# Side-chain changes in an antibody against a MazF family regulator

A phenylalanine on a loop of the target, surrounded in the model by both antibody chains, is the most distinctive residue of this site. The target is a MazF family transcriptional regulator from unclassified Candidatus Altiarchaeales, and the binder is an antibody Fv. Nothing here is measured; every structure and every effect is predicted.

Target sequence: MSTDYMQKDILLVKFPFTDFQGFKKRPVIVISNDEYNSKTLDLVVCAITSNLSYKDYSVLISNDDLDDGYLIKESLIKTSHIATISKRIVIKKIASLNDEKFKEVKENLRLLFKLSGADDKDTSQEGDD

Starting antibody: VH: EVKLLESGPGLVQPSQTLSLTCTVSGFSFTNSAASWVRQPPGKGLEWIAAITYDGKTKYNSALKSRLSINRDTSKSQVFLKMNSLQTEDTAIYFCTRHLIHTMIFYWGPGTMVTVSS VL: DIQMTQSPPSLSASLGDKVTITCQASQDVDLFVAWYQQKPGKAPRQLIRYSSDLMLGTPSRFSGSGSGRDFSFSISNVASEDIASYYCLQAYSGFTFGAGTKLEIK

Folding the sequences together gives this model.
């Protein structure tokens, strides 16, 4: 199956269950960049849940945040729940997140991995005249 | 780079217990599983046991009563114990590990176990 | 346990032939099938995952197809280095290898 999945796509996938008993269907969002996505048989994704009580490293999304498709319920992108999946387990694309909301996803990932180091100290020291 | 290495006793006697260790270098994943696969001389591959990173197990039903699979994630090791060995348990025993969501399997070179008096 | 019925058990081919090996699962395994090549004294080499996706380094003359219960593996333009045993594996519920197919060049 040769389908071009893009960063910010929200996909329904056949997620193999970790008890060796088949799969369940789960929504995910593609976070890997499109150069990676076009060159590999895999995608890097974050899990999506409609359980809105989960809080840490999550981004709330609704239909107003989509460029394409729709969500049945408001949902959370769990940016700490990262997996590599095969494109072969994708059932379908269900939506695409807009750029503005994806910036929030990227910021959560940046913070999770501390990609900018101790930058908070620098911003707090700025402004002397 | 993933490397797996099996270690075991080589030669054992009937009725003894087999103990095998698989050591993994190069990665440790929460979405992975490890398996043991054996191959008697001149015969096909037989999956015998698997364990997930979080400790869930599955056994080949024909062998289950004699098997135990365990892991030590801090040392990146997986262990197989097989009781009541018989000569038909003579085989090369392979350790495998796989990424559950990609179906990519990594194999060790295997270790020969001979069950003989 | 799910059974994988692999056929034929052995296969003799001339160089340049196309050969096909099949596996039938005893129940629906969706697309969770892999294919392996094994040369004597070596660990199995995974050629295909998810029924049809080639592993990195697998020559394009190898192919796989199928879903559900019926799976095929083919080698086009058979070469002498393809002399090996071939196995299917289901990984849908537990793991089960087919009995294997020994490929020889006549």
């Amino acid at each position: 199956m040769s389908t071009d999945y893009m960063q910010k796509d929200i996909l329904l996938v056949k997620f193999p269950f970790t008890d060796f008993q088949g799969f369940k269907k789960r929504p995910v969002i593609v976070i890997s960049n499109d150069e990676y996505n076009s060159k590999t048989l895999d995608l890097v994704v974050c899990a999506i849940t409609s359980n809105l009580s989960y809080k840490d490293y999550s981004v709330l999304i609704s239909n107003d945040d989509l460029d394409d498709g729709y969500l049945i319920k408001e949902s959370l992108i769990k940016t700490s729940h990262i997996a590599t999946i095969s494109k072969r387990i994708v059932i379908k694309k269900i939506a695409s997140l807009n750029d503005e909301k994806f910036k929030e996803v990227k910021e959560n990932l940046r913070l999770l991995f501390k990609l900018s180091g101790a930058d908070d100290k620098d911003t707090s020291q700025e402004g002397d005249d | 780079e993933v490397k797996l290495l099996e270690s075991g006793p080589g030669l054992v006697q009937p009725s003894q217990t087999l103990s095998l260790t698989c050591t993994v270098s190069g990665f440790s994943f929460t979405n992975s599983a490890a398996s043991w696969v054996r191959q008697p001389p001149g015969k096909g591959l037989e999956w015998i046991a698997a364990i997930t990173y979080d400790g869930k197990t599955k056994y080949n039903s024909a062998l289950k009563s004699r098997l135990s699979i365990n892991r030590d994630t801090s040392k990146s090791q997986v262990f197989l114990k097989m009781n009541s060995l018989q000569t038909e348990d003579t085989a090369i025993y392979f350790c495998t590990r796989h990424l559950i969501h990609t179906m990519i399997f990594y194999w060790g070179p295997g270790t020969m176990v001979t069950v003989s008096s | 346990d799910i059974q994988m019925t692999q056929s034929p058990p052995s296969l003799s081919a001339s160089l340049g032939d196309k050969v096909t090996i099949t596996c039938q699962a005893s129940q629906d395994v969706d697309l969770f099938v892999a294919w392996y090549q094994q040369k004597p004294g070596k660990a199995p080499r995974q050629l295909i995952r998810y029924s049809s996706d080639l592993m990195l380094g697998t020559p394009s003359r190898f192919s796989g197809s199928g879903s559900g219960r019926d799976f095929s593996f083919s080698i086009s333009n058979v070469a002498s280095e393809d002399i090996a045993s071939y196995y299917c594996l289901q990984a849908y519920s537990g793991f089960t290898f087919g009995a294997g197919t020994k490929l020889e060049i006549k």

Numbering runs sequentially along each chain, and antibody residues are marked heavy or light. The phenylalanine is target F20, which lies among heavy A33, A50, T52 and K58 and light F95. The site also includes strands bearing target K14, D42 and S86, and a helix bearing target R88 and I89. Each candidate makes one change to the parent sequence, meaning the best design so far.

1. Heavy Y53S, in CDR-H2, is computed to be neutral for binding against the parent sequence. Neither tyrosine nor serine holds a steady contact with the target here, so removing the ring appears to cost nothing. The tyrosine stays.

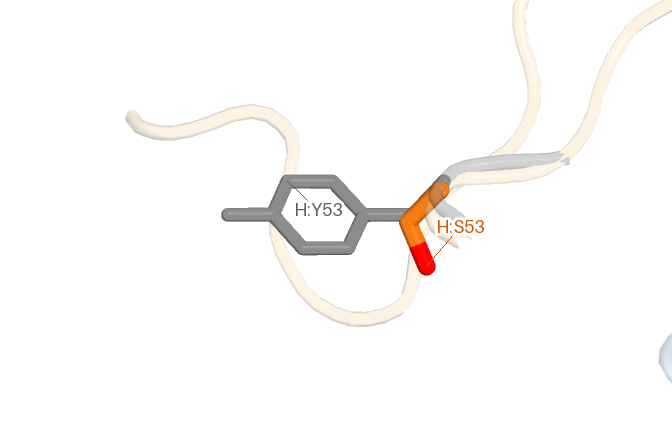
Heavy Y53S, with the old binder laid onto the new pose and no target residue near enough to draw; close-ups show old side chains gray, new ones orange and target residues blue. The close-ups each come from a single predicted structure, whose polar contacts are dashed; the description keeps to bonds found in a majority of the models.

2. Light Y92L, in CDR-L3, comes back with predicted affinity flat. Like tyrosine, leucine rests against target G22 and F23 and makes a backbone-to-backbone hydrogen bond with G22. An aromatic ring seems unnecessary for either job, but replacing it gains nothing, and the parent sequence stands.

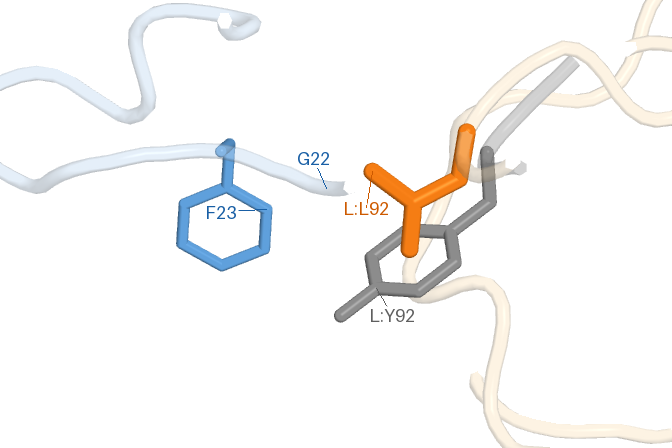
Light Y92L beside target G22 and F23.

3. With light Y92R in place, the target is predicted to be engaged less well than by the parent sequence. Arginine only grazes target Q21, G22 and F23, and the backbone bond to G22 is gone. The long, charged side chain may keep the loop from settling closely, which would show how a side chain can cost a main-chain bond. The change is dropped.

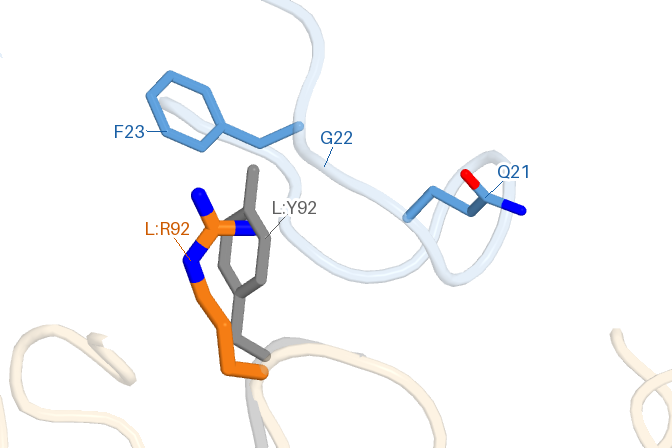
Light Y92R with target Q21, G22 and F23.

4. Consider heavy T102K, in CDR-H3. It leaves modelled binding about the same. Threonine lies against target T84 and I85; lysine keeps T84, gives up I85 and forms a salt bridge with target D42. Light D53 also loses touch with target L41. The new charge pair plausibly just offsets the lost packing, and threonine is retained.

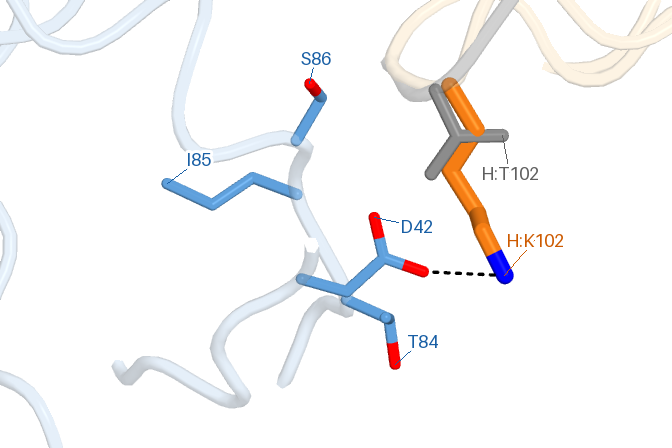
Heavy T102K with target D42, T84, I85 and S86.

5. For the light Y50K variant, in CDR-L2, predicted affinity declines sharply. Tyrosine fits against target S86, R88 and I89 and has a backbone hydrogen bond to R88. The lysine candidate cannot be placed reliably, so its contacts are unknown. Repulsion from the positive target R88 is a reasonable guess, but only a guess. The change is discarded.

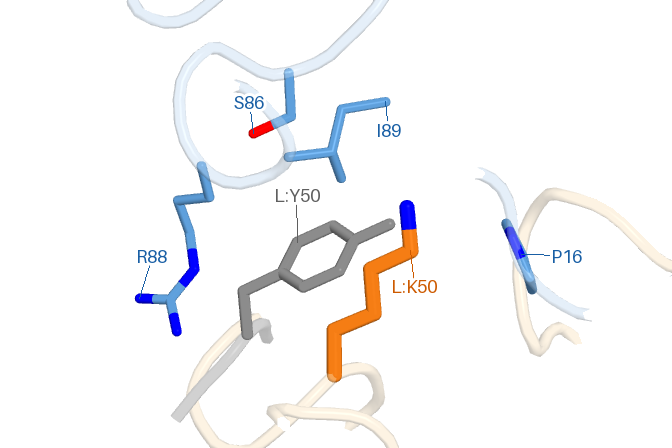
Light Y50K with target P16, S86, R88 and I89.

6. Computed against the parent sequence, heavy I100V in CDR-H3 comes out level for binding. Both branched side chains touch target P16, which suggests that isoleucine's extra carbon adds little to this nonpolar contact. Isoleucine remains.

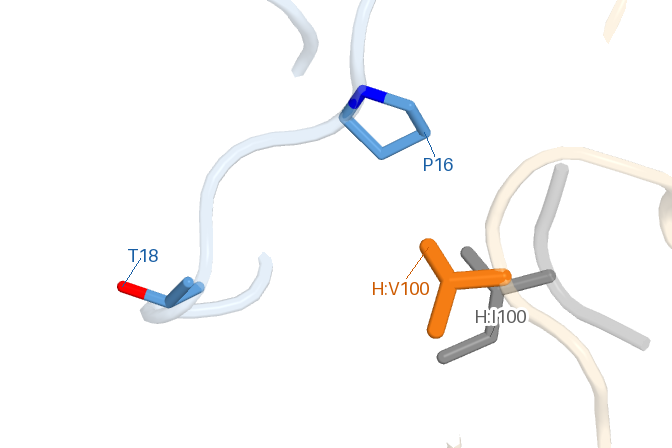
Heavy I100V near target P16 and T18.

7. Light Y50Q registers no real shift in predicted affinity. Glutamine keeps the backbone bond and the contact with target R88 and adds a hydrogen bond to target S86, but no longer reaches target I89. Elsewhere, light F32 picks up I89, and heavy N31 bonds to the backbone of target I82. These gains may only balance the loss of the ring, and the change is not carried forward.

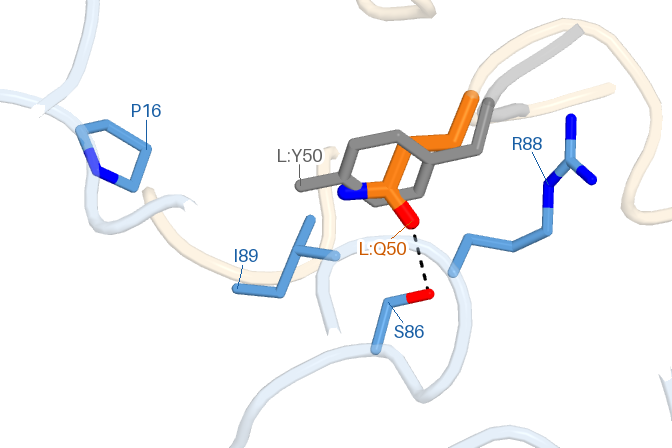
Light Y50Q alongside target P16, S86, R88 and I89.

8. With light D30N in CDR-L1, the antibody is expected to hold the target more weakly than the parent sequence does. Both residues touch target F23, but aspartate's salt bridge with target K14 becomes a plain hydrogen bond. Because the two side chains are nearly the same size, the lost charge is the likely cause. Aspartate is kept.

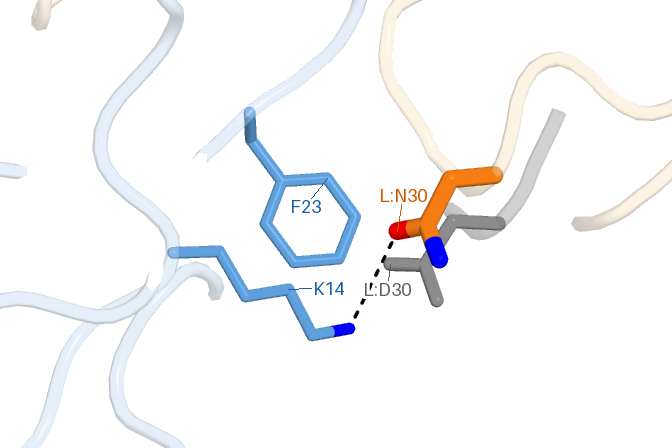
Light D30N with target K14 and F23.

9. Take heavy K56T, in CDR-H2. It makes little difference to predicted binding. Threonine sits against target D19 as lysine does, and light F32 gains a contact with target I89. The lysine forms no salt bridge with D19, which may be why its charge is dispensable even beside an acid. The parent sequence is unchanged.

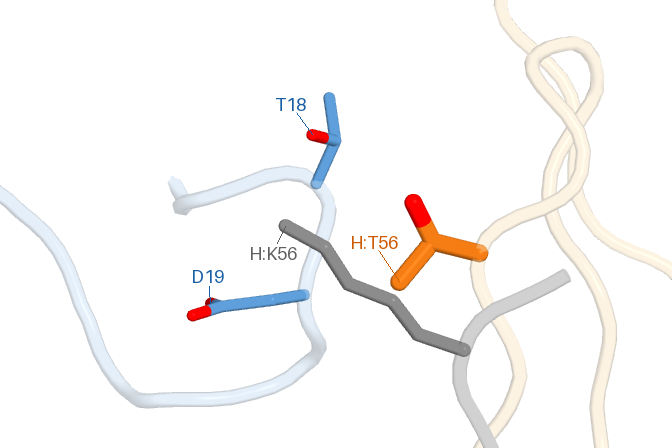
Heavy K56T beside target T18 and D19.

10. For the heavy T52N variant, also in CDR-H2, predicted affinity improves. Threonine touches only target F20. Asparagine preserves that contact, leans on target T18 and hydrogen-bonds to its backbone, while heavy D54 also comes to touch and bond with T18. The amide seems to secure the target loop by satisfying a main-chain polar group. This candidate becomes the parent sequence.

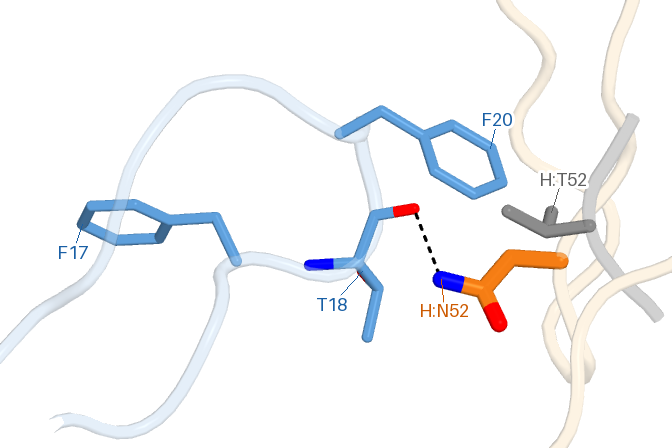
Heavy T52N with target F17, T18 and F20.

11. Set against this new parent sequence, light Y92N is computed to bind about equally. Asparagine loses the close fit against target G22 and F23 but keeps the backbone bond to G22. Light S93 gains a hydrogen bond to target Q21, and light D53 leaves target L41. Tyrosine, leucine and asparagine all preserve the backbone bond that arginine loses, so that bond probably matters most here. Tyrosine stays.

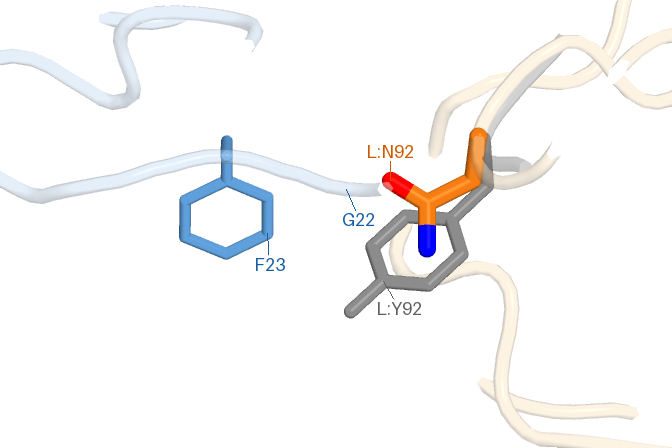
Light Y92N next to target G22 and F23.

12. Heavy I104T, in CDR-H3, returns a flat affinity prediction. Isoleucine merely brushes target D42, and threonine has no lasting contact. The contact between light D53 and target L41 lapses again. Both look peripheral, and the change is not adopted.

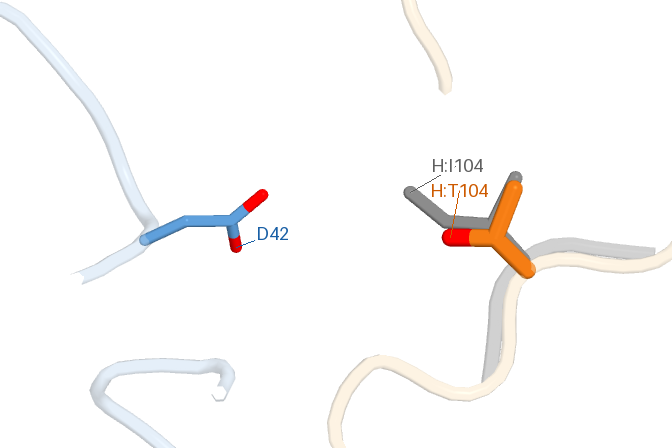
Heavy I104T near target D42.

13. With light Y50H in place, the modelled antibody engages the target better than the parent sequence does. Histidine hydrogen-bonds to target S86, keeps the backbone bond to target R88 and still lies against R88 and I89. Its small, polar, usually uncharged ring appears to combine glutamine's hydrogen bond with tyrosine's packing, without lysine's charge. The change joins heavy T52N in the parent sequence.

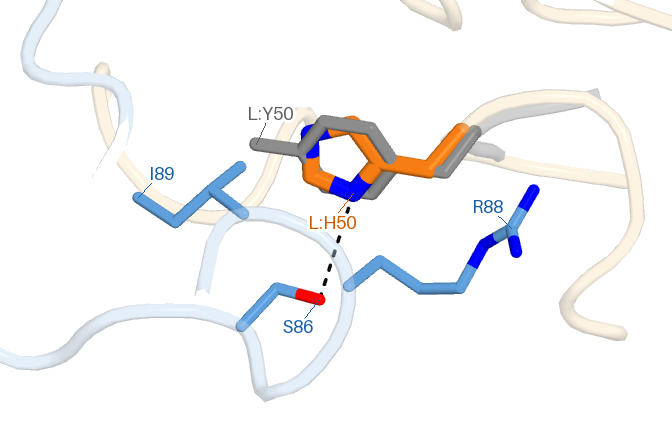
Light Y50H with target S86, R88 and I89.

14. Now consider heavy N52Q. It hurts predicted binding. Glutamine makes the same kinds of contact with target T18 and F20 as asparagine, including the bond to the T18 backbone. However, heavy Y53 and D54, which both rest on T18 in the parent sequence, lose that packing. The extra methylene may hold these neighbours away from the target. Asparagine is retained.

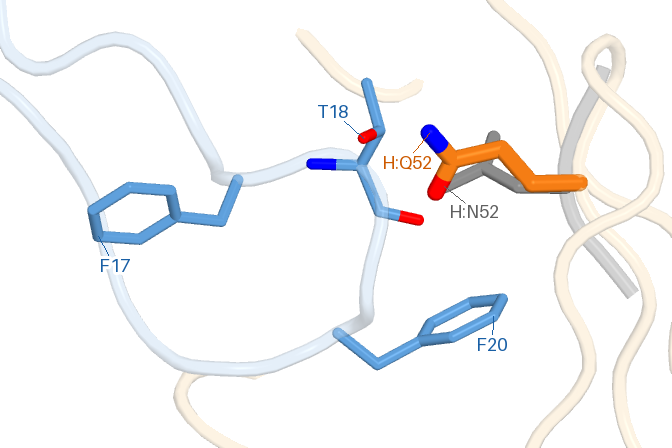
Heavy N52Q beside target F17, T18 and F20.

15. For light R49L, a framework change, computed affinity falls steeply. Arginine forms a salt bridge with target D42, whereas leucine finds no stable partner. The losses spread across chains: heavy N31 loses its bond to target I82, heavy H101 its backbone bond to target S86, and heavy T102 its contact with target T84. The salt bridge may therefore help seat this whole side of the interface. Arginine stays.

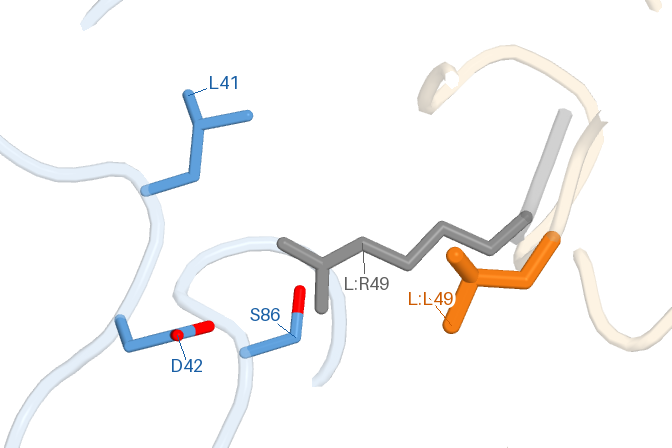
Light R49L with target L41, D42 and S86.

The best design overall carries heavy T52N and light Y50H. It is predicted to bind far better than the starting antibody, and its interface is modelled with confidence.

Final antibody: VH: EVKLLESGPGLVQPSQTLSLTCTVSGFSFTNSAASWVRQPPGKGLEWIAAINYDGKTKYNSALKSRLSINRDTSKSQVFLKMNSLQTEDTAIYFCTRHLIHTMIFYWGPGTMVTVSS VL: DIQMTQSPPSLSASLGDKVTITCQASQDVDLFVAWYQQKPGKAPRQLIRHSSDLMLGTPSRFSGSGSGRDFSFSISNVASEDIASYYCLQAYSGFTFGAGTKLEIK

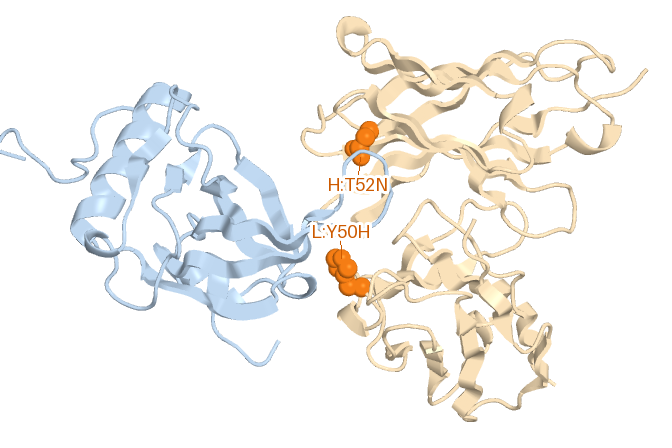
The whole final complex, with the target pale blue, the binder pale orange and the side chains of heavy T52N and light Y50H as orange spheres.

For this target, the predictions favor compact polar side chains that add a hydrogen bond while preserving packing: asparagine at heavy 52 for target T18 and F20, and histidine at light 50 for target S86, R88 and I89. They also favor an acid at light 30 opposite target K14 and arginine at light 49 opposite target D42. The best model keeps the pocket around target F20, along with backbone bonds from heavy H101, light Y92 and light G94 to target S86, G22 and F20, respectively.

Heavy 53, 56, 100, 102 and 104 tolerate the changes tried, and light 92 accepts leucine or asparagine. The predictions argue most strongly against lysine at light 50 and leucine at light 49, and also against neutralizing light 30, lengthening the amide at heavy 52 or placing arginine at light 92.